Client: What is the starting design, and how does it sit on its target?

Consultant: It is a nanobody against a carrier domain-containing protein from Halieaceae. Every structure and every effect on binding here comes from computation, not experiment.

Client: The target sequence is: MADYQSCLAFLCELLQKYNRKRVMINENTGLVTDLGLSSLEVMEVIEQIEDHYDISIPLNILPDVNTVADLARKIRDINS

The starting binder is: EVQLVESGGGLVQAGGSLRLSCVASGIIDDDDLMAWYRQPPGNERDWVATIVGDDTFYADSVKGRFTVSRDNAKNTLYLQMNSLEPEDTATYYCWDMRSQIWGQGTLVTVSS

Modelled complex:
């Protein structure tokens, strides 16, 4: 089960591994703009999400995902 | 800062081939994810192919027929489209993850 709040909690914890700038990670945090993730790191994060939820995240959503909230909503929608 | 311009679209008969180009005005490199998307008339945008580093990824509907490649010296992303089908008719867009910029699109029409 992947409601929004559980997805948000998982993502915030997962993204701490990439938090080189030691910023507060919340739903408004930008993956590229705030955390500075490289393209490869974004793909690594997606793979970890797919493994955790046992889902396939379609690559057509990538241009629509900027913040942690954006990603959490997409995960929720895929599992709904 | 990057601007993207697609070209190479046109009218082609089913079974034919086209090569699309996407020229970046800024510097691109292997660490950047670039991708092709398409929007069929009256439908939502679909993912086509992605290249990042040495890795390429394809939608099931195009696997084996389309090849994405990149020439960093020319700041150009390519999509080789073979064995075209009418269902491939769409406006094709390139997208760059680092800059999060889209190109303007190039229309591909595949007639039966």
């Amino acid at each position: 089960m992947a409601d929004y709040q559980s997805c948000l909690a998982f993502l915030c914890e997962l993204l701490q591994k990439y938090n080189r700038k030691r910023v507060m990670i919340n739903e408004n945090t930008g993956l590229v703009t705030d955390l500075g993730l490289s393209s490869l790191e974004v793909m690594e994060v997606i793979e970890q999400i797919e493994d955790h939820y046992d889902i396939s995240i379609p690559l057509n959503i990538l241009p629509d995902v900027n913040t942690v909230a954006d990603l959490a909503r997409k995960i929720r929608d895929i599992n709904s | 800062e990057v601007q993207l311009v697609e070209s190479g679209g046109g009218l082609v008969q089913a079974g034919g081939s086209l090569r699309l180009s996407c020229v970046a005005s800024g510097i691109i490199d292997d660490d950047d994810l670039m991708a092709w998307y398409r929007q069929p008339p009256g439908n939502e945008r679909d993912w086509v192919a992605t290249i990042v580093g040495d890795d390429t990824f394809y939608a099931d509907s195009v696997k084996g027929r389309f090849t994405v490649s990149r020439d960093n010296a020319k700041n150009t992303l390519y999509l080789q489209m073979n064995s075209l089908e009418p269902e491939d008719t769409a406006t094709y867009y390139c997208w760059d993850m680092r800059s999060q910029i889209w190109g303007q699109g190039t229309l591909v029409t595949v007639s039966s």

With residues numbered sequentially along each chain, rather than by an antibody scheme, what touches what?

Consultant: The nanobody covers a largely helical, hydrophobic patch. In CDR1, L33 makes a backbone hydrogen bond to target S39 and rests on target M43 and L62. In CDR2, F57 meets target L59. In CDR3, W95 lies against target L62 and P63, and M97 against target S39, V42 and L62.

The framework takes part too. Its Y37 hydrogen-bonds to the backbone of target L59 and touches target P63, W47 covers target L59 and N60, and W102 also reaches target P63. This design is our initial reference, the best so far, on which each round builds.

Client: The opening round makes three substitutions in the binder: D30K, F57Y and S99R. Only F57 has a steady contact, with target L59. What happens?

Consultant: The set is predicted to be harmless but no improvement, so the reference stays. Y57 leans on target M43 instead, while K30 and R99 find no lasting partner. Binder V52 gains packing on target S39 and binder M97 loses target L62, so small shifts may cancel.

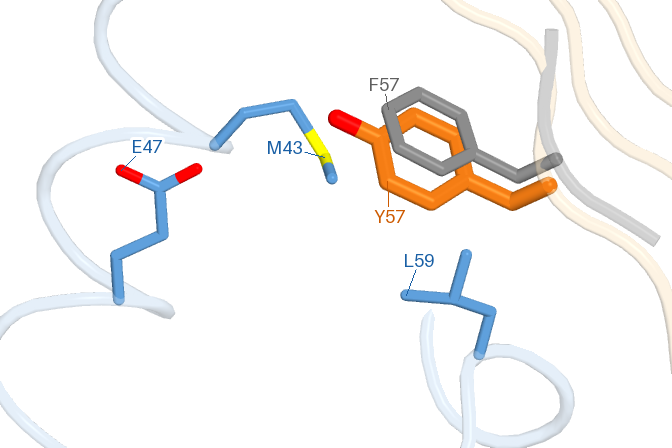
F57Y near target M43, E47 and L59, with the old side chain gray, the new one orange and target residues blue. Each close-up shows one of several predicted models, with close polar atoms joined by dashes; the text counts only contacts that most of the models share.

Client: What about D31G with L33Q? D31 grazes target S39 and L40, and L33 holds target S39, M43 and L62.

Consultant: The pair is predicted to be very harmful, leaving no reliable binding pose. A polar glutamine may suit that greasy surface poorly, and glycine may loosen the loop, but their effects cannot be separated.

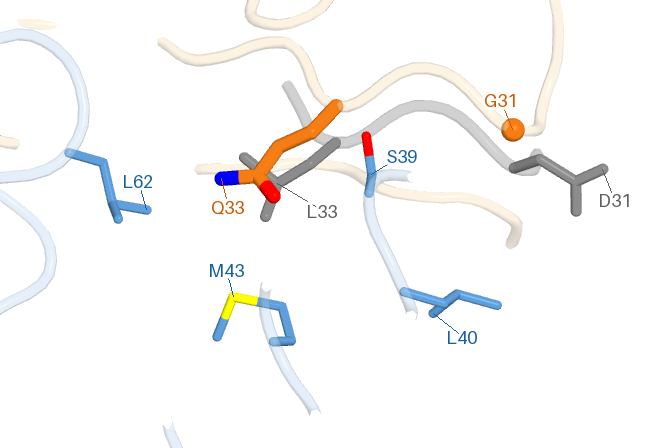
L33Q and D31G with target S39, L40, M43 and L62.

Client: Suppose those positions take D31E and L33V, along with W95R, replacing the ring on target L62 and P63?

Consultant: The prediction is severe harm, with no dependable placement. Valine shortens one hydrophobic contact and arginine brings charge to another; either could be responsible.

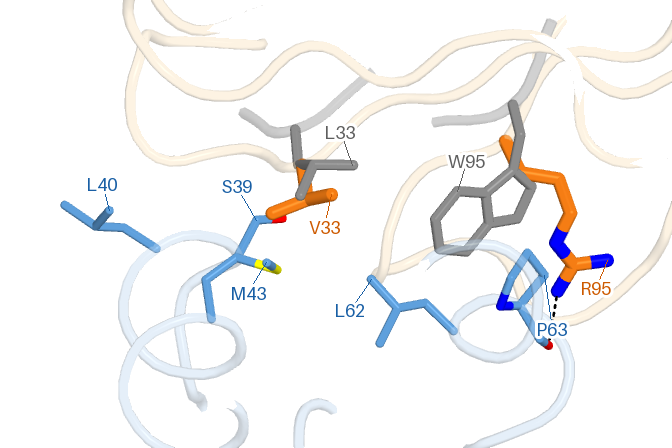
L33V and W95R with target S39, L40, M43, L62 and P63.

Client: And D31N, L33Y and W95S, changing the same contacts?

Consultant: These too are predicted to be highly harmful, and the pose becomes uncertain. Tyrosine may crowd the leucine's space, while serine would leave most of the tryptophan's space empty.

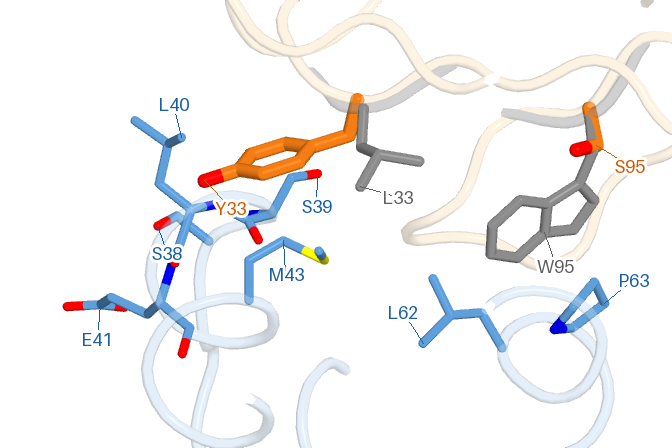
L33Y and W95S, overlaid on the earlier pose, with target S38, S39, L40, E41, M43, L62 and P63.

Client: Next is V52M alone. This CDR2 valine only brushes target S39 and L40.

Consultant: It is predicted to be helpful, and the variant becomes the reference. M52 settles against target S39, L40 and M43. Its longer, flexible, nonpolar side chain probably spans a gap that valine leaves open.

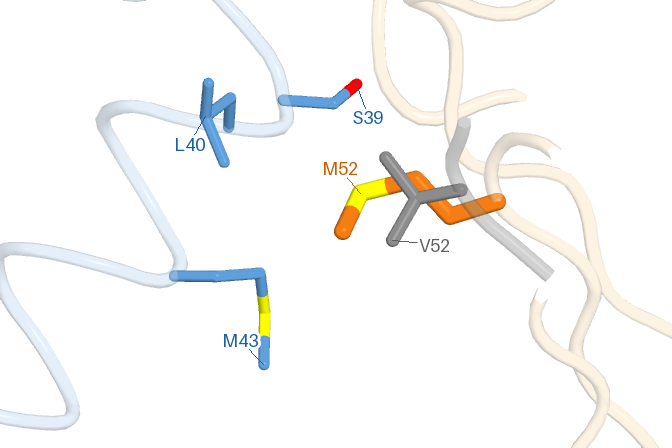
V52M with target S39, L40 and M43.

Client: How do W95M, R98N and Q100Y fare in CDR3? W95 covers target L62 and P63, R98 skims target V32 and S39, and Q100 rests on target V32.

Consultant: Together they are predicted to be very harmful, and no convincing complex emerges. Methionine is hydrophobic but lacks tryptophan's broad face, which may matter, though the other substitutions could contribute.

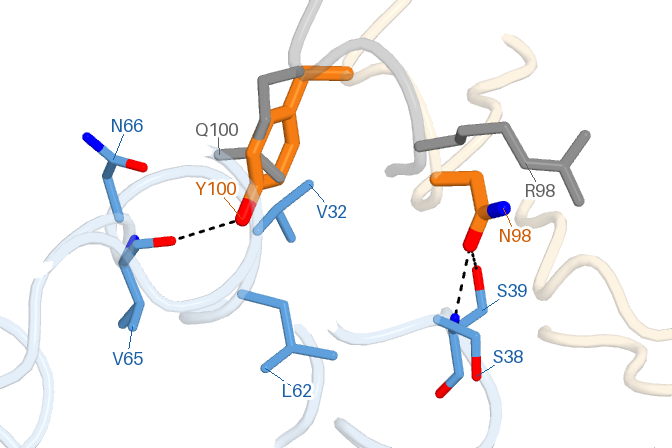
Q100Y and R98N with target V32, S38, S39, L62, V65 and N66.

Client: What if only R98H is made, at that light contact with target V32 and S39?

Consultant: That is predicted to be harmless, with no gain to carry forward. Histidine grazes the same two residues, suggesting that arginine's length and charge add little here.

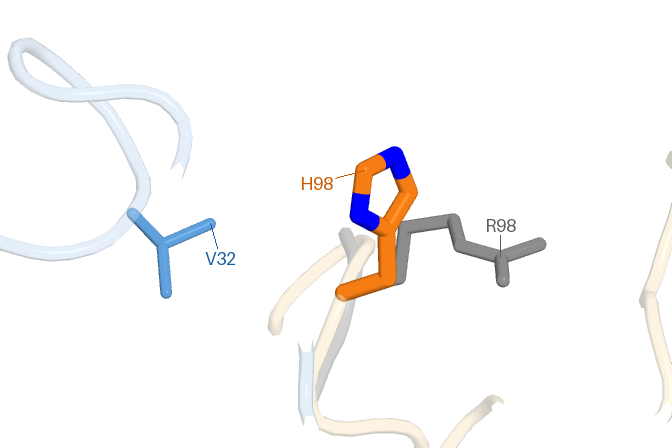
R98H beside target V32.

Client: Then M97R, where methionine nestles against target S39, V42 and L62?

Consultant: A harmful effect is predicted. Arginine keeps only the packing on target V42. New hydrogen bonds appear, from the backbone of binder D31 to target S39 and from binder Q100 to target N66, but they apparently cannot make up for placing a charge on a largely nonpolar spot.

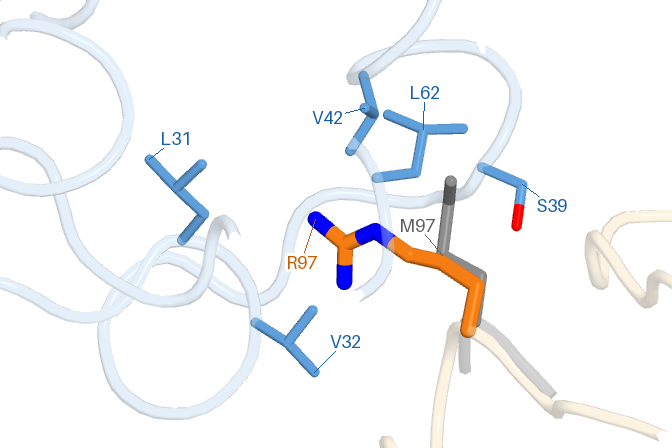
M97R with target L31, V32, S39, V42 and L62.

Client: Consider M52F with W95F. M52 lies on target S39, L40 and M43, and W95 on target L62 and P63.

Consultant: The combination is predicted to be severely harmful, with no trustworthy pose. Both positions stay hydrophobic, so shape is the likely problem: a rigid ring may fit badly at 52, or a smaller ring may cover too little at 95.

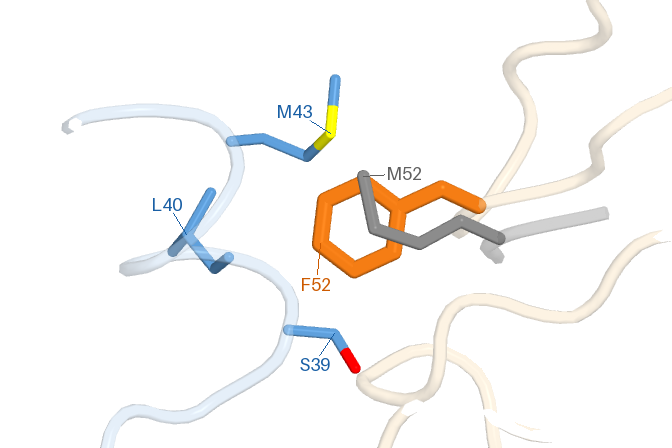
M52F with target S39, L40 and M43.

Client: What of D31N, M97R and R98K? D31 and R98 touch the target only lightly, around its S39, while M97 sits on target S39, V42 and L62.

Consultant: This round is predicted to be harmful. R97 hydrogen-bonds to target S39 and the backbone of target L37, and packs against target S39 and V42, but misses target L62. N31 and K98 remain marginal. Binder Q100 bonds to target N66, while binder Y37 loses target N60. Again, extra hydrogen bonds do not seem to repay lost packing.

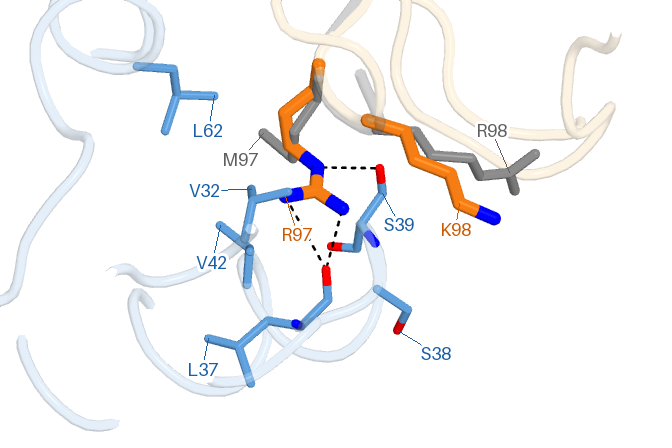
M97R and R98K with target V32, L37, S38, S39, V42 and L62.

Client: And L33K by itself? In the current reference, L33 bonds to target S39 through its backbone and lies against target M43.

Consultant: This single substitution is predicted to be very harmful, leaving no credible pose. Lysine could offer the same backbone bond, so the side chain is the likely cause. The spot appears to need leucine's nonpolar shape, which would also fit the earlier variants at 33.

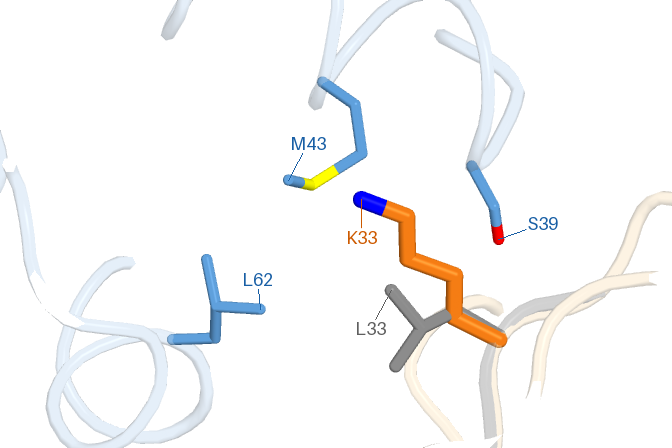
L33K, overlaid on the earlier pose, with target S39, M43 and L62.

Client: How about W95V and R98I, replacing the ring on target L62 and P63 and the arginine that skims target V32 and S39?

Consultant: The predicted harm is large, and the binder has no settled position. Since 98 tolerates histidine, I suspect the much smaller valine at 95, though the pair does not prove it.

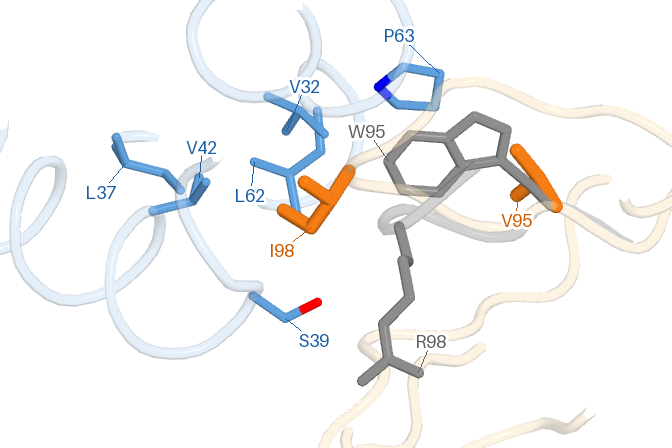
R98I and W95V, overlaid on the earlier pose, with target V32, L37, S39, V42, L62 and P63.

Client: Now take D32L, M52L and F57N. Binder D32 hydrogen-bonds to target S39, M52 covers target S39, L40 and M43, and F57 meets target L59.

Consultant: They are predicted to be harmless overall, and the reference is unchanged. L32 merely brushes target S39, L52 packs on that residue alone, and N57 has no steady contact. Binder Q100 gains a hydrogen bond to the backbone of target V65, but the contacts do not really explain why those losses cost so little.

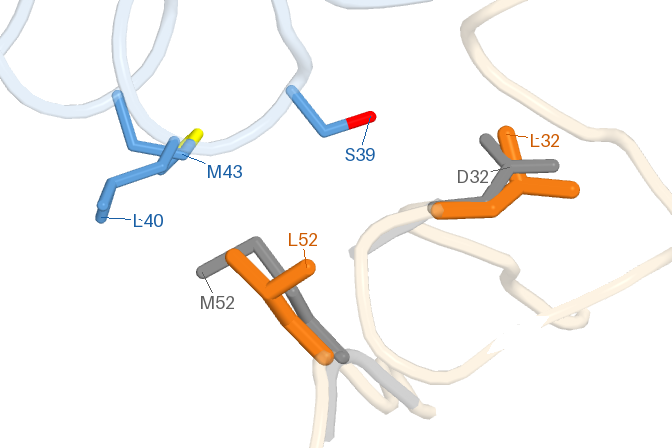
M52L and D32L with target S39, L40 and M43.

Client: What does R98T do, at the glancing contact with target V32 and S39?

Consultant: It is predicted to be harmless, making no real difference, and is not kept. Threonine touches both just as faintly, as expected of a position at the rim of the interface.

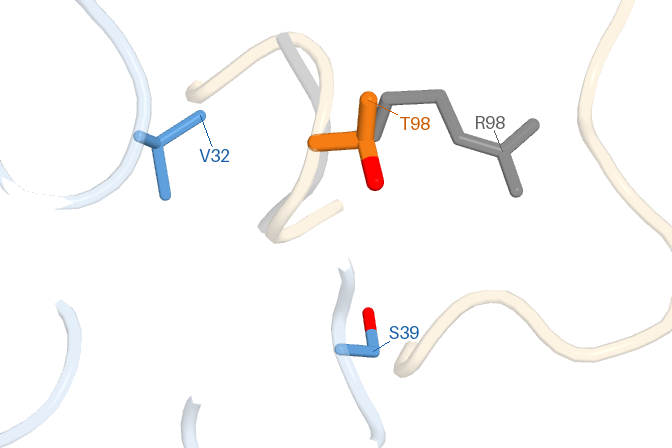
R98T with target V32 and S39.

Client: Another round combines F57Y, M97L and S99R. F57 rests on target L59, M97 on target S39, V42 and L62, and S99 has no regular partner.

Consultant: The trio is predicted to be helpful, and all three enter the reference. L97 packs against target S39 and V42, Y57 only grazes target L59, and R99 still has no steady contact. Leucine may fit more snugly while keeping 97 nonpolar, but no variant isolates it, and the contacts show no obvious gain.

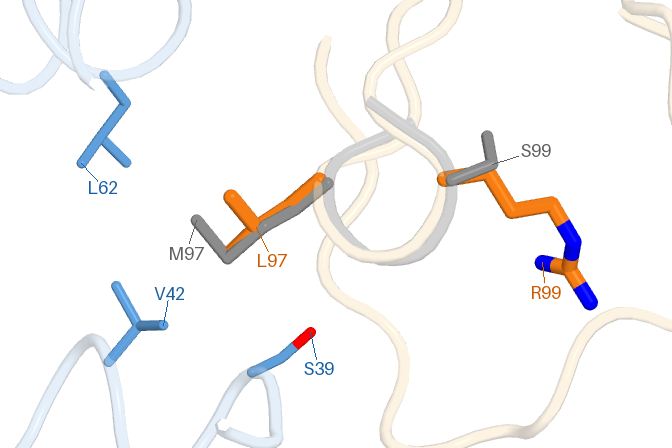
M97L and S99R with target S39, V42 and L62.

Client: What about W95I alone, at the contact with target L62 and P63?

Consultant: It is predicted to be extremely harmful, with no reliable pose. This isolates position 95 and shows that hydrophobicity is not enough. Tryptophan's wide, flat ring probably covers the target's leucine and proline as none of the tested replacements can.

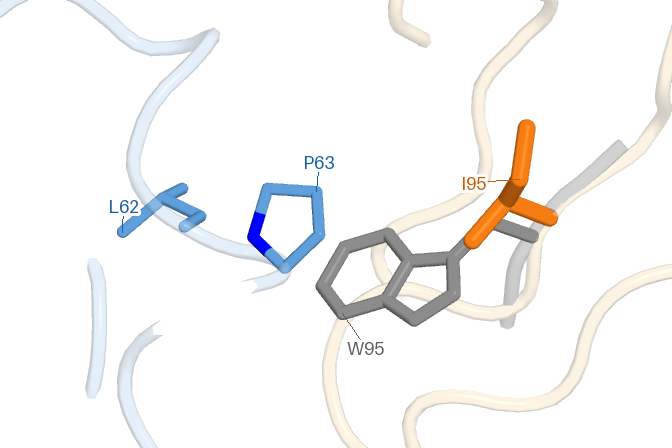
W95I with target L62 and P63.

Client: And Y57L with R98P? Y57 just reaches target L59, and R98 just reaches target V32.

Consultant: The prediction is that the pair is helpful, so both join the reference. L57 still only grazes target L59, and P98 skims target V32 and S39, so contacts explain little. Proline might stiffen CDR3 in a useful shape, but the credit belongs to the pair.

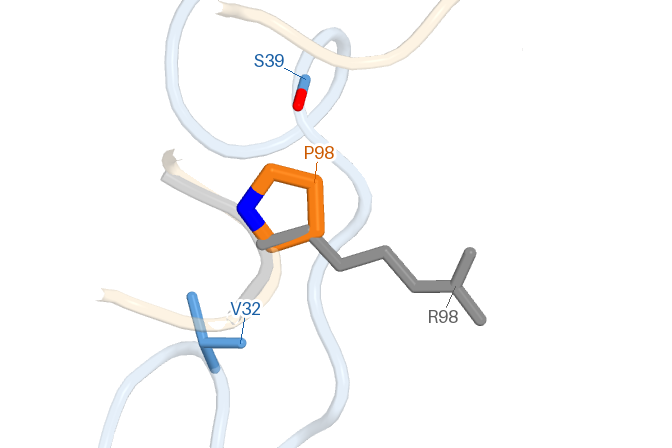
R98P with target V32 and S39.

Client: How do D31L and Q100M turn out? Binder D31 brushes target S39, and Q100 lightly touches target V32, T33, V65 and N66.

Consultant: They are predicted to be very harmful, and the pose is no longer dependable. Such faint contacts do not account for that. Perhaps these polar residues help their loops keep their shape.

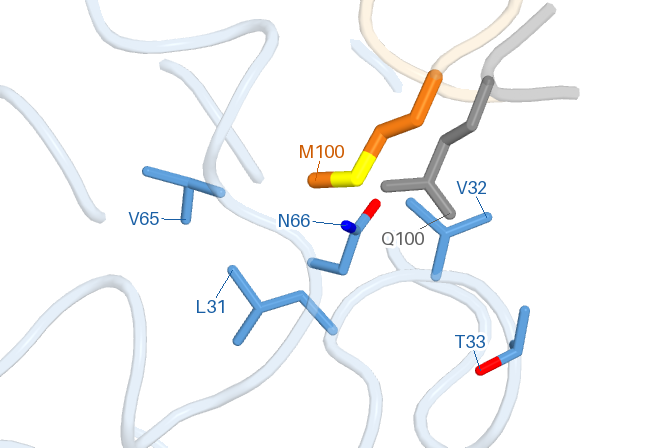
Q100M with target L31, V32, T33, V65 and N66.

Client: Suppose Q100M comes instead with D31S and L97E, changing those same light contacts and the leucine on target S39 and V42?

Consultant: That is predicted to be harmful, though a pose survives. E97 trades its packing for a hydrogen bond to target S39, S31 grazes that serine, and M100 rests on target N66. As with arginine, a charge at 97 may be the cost. Q100M evidently does not always abolish the pose, which casts suspicion on D31L in the previous round.

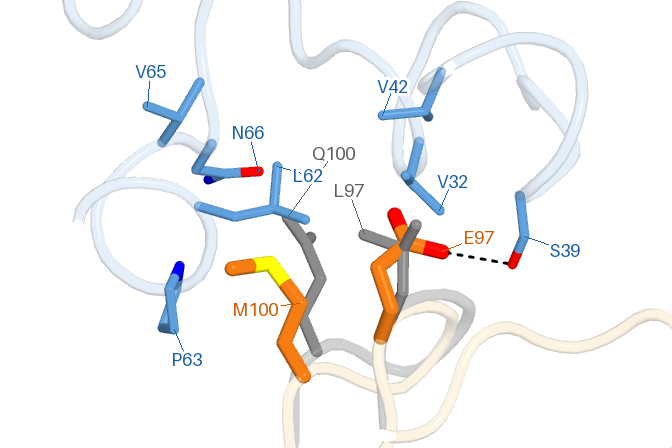
L97E and Q100M with target V32, S39, V42, L62, P63, V65 and N66.

Client: Which design comes out best overall?

Consultant: The one carrying V52M, F57L, M97L, R98P and S99R relative to the start. It is predicted to bind far better than the starting design, although its modelled interface is only moderately certain.

Its sequence is: EVQLVESGGGLVQAGGSLRLSCVASGIIDDDDLMAWYRQPPGNERDWVATIMGDDTLYADSVKGRFTVSRDNAKNTLYLQMNSLEPEDTATYYCWDLPRQIWGQGTLVTVSS

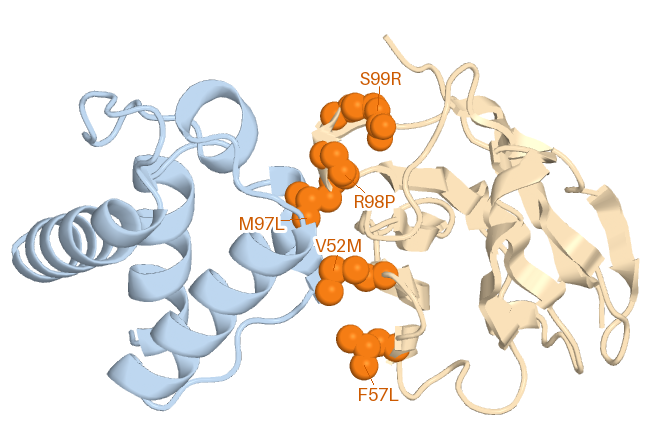
The whole final complex, with the target pale blue, the binder pale orange and the side chains that differ from the start as orange spheres.

Client: So what does this target want from a binder?

Consultant: The predictions favor well-fitted nonpolar side chains. Keep the binder's W95 over target L62 and P63, and its L33 against target M43 with the backbone bond to target S39. Every variant that changes either loses its pose. Methionine is favored at binder position 52, reaching target S39, L40 and M43, and leucine or methionine at 97, against target S39 and V42.

Framework Y37, W47 and W102 complete the modelled interface around target L59, N60 and P63, although no round tests them. Binder positions 57, 98 and 99 appear more forgiving, with leucine, proline and arginine in the best design.

The predictions argue against a smaller residue at 95, a charge at 33 or 97, and trading hydrophobic packing for hydrogen bonds. They also suggest caution at binder D31: its contact is slight, but every combination that replaces it fares worse.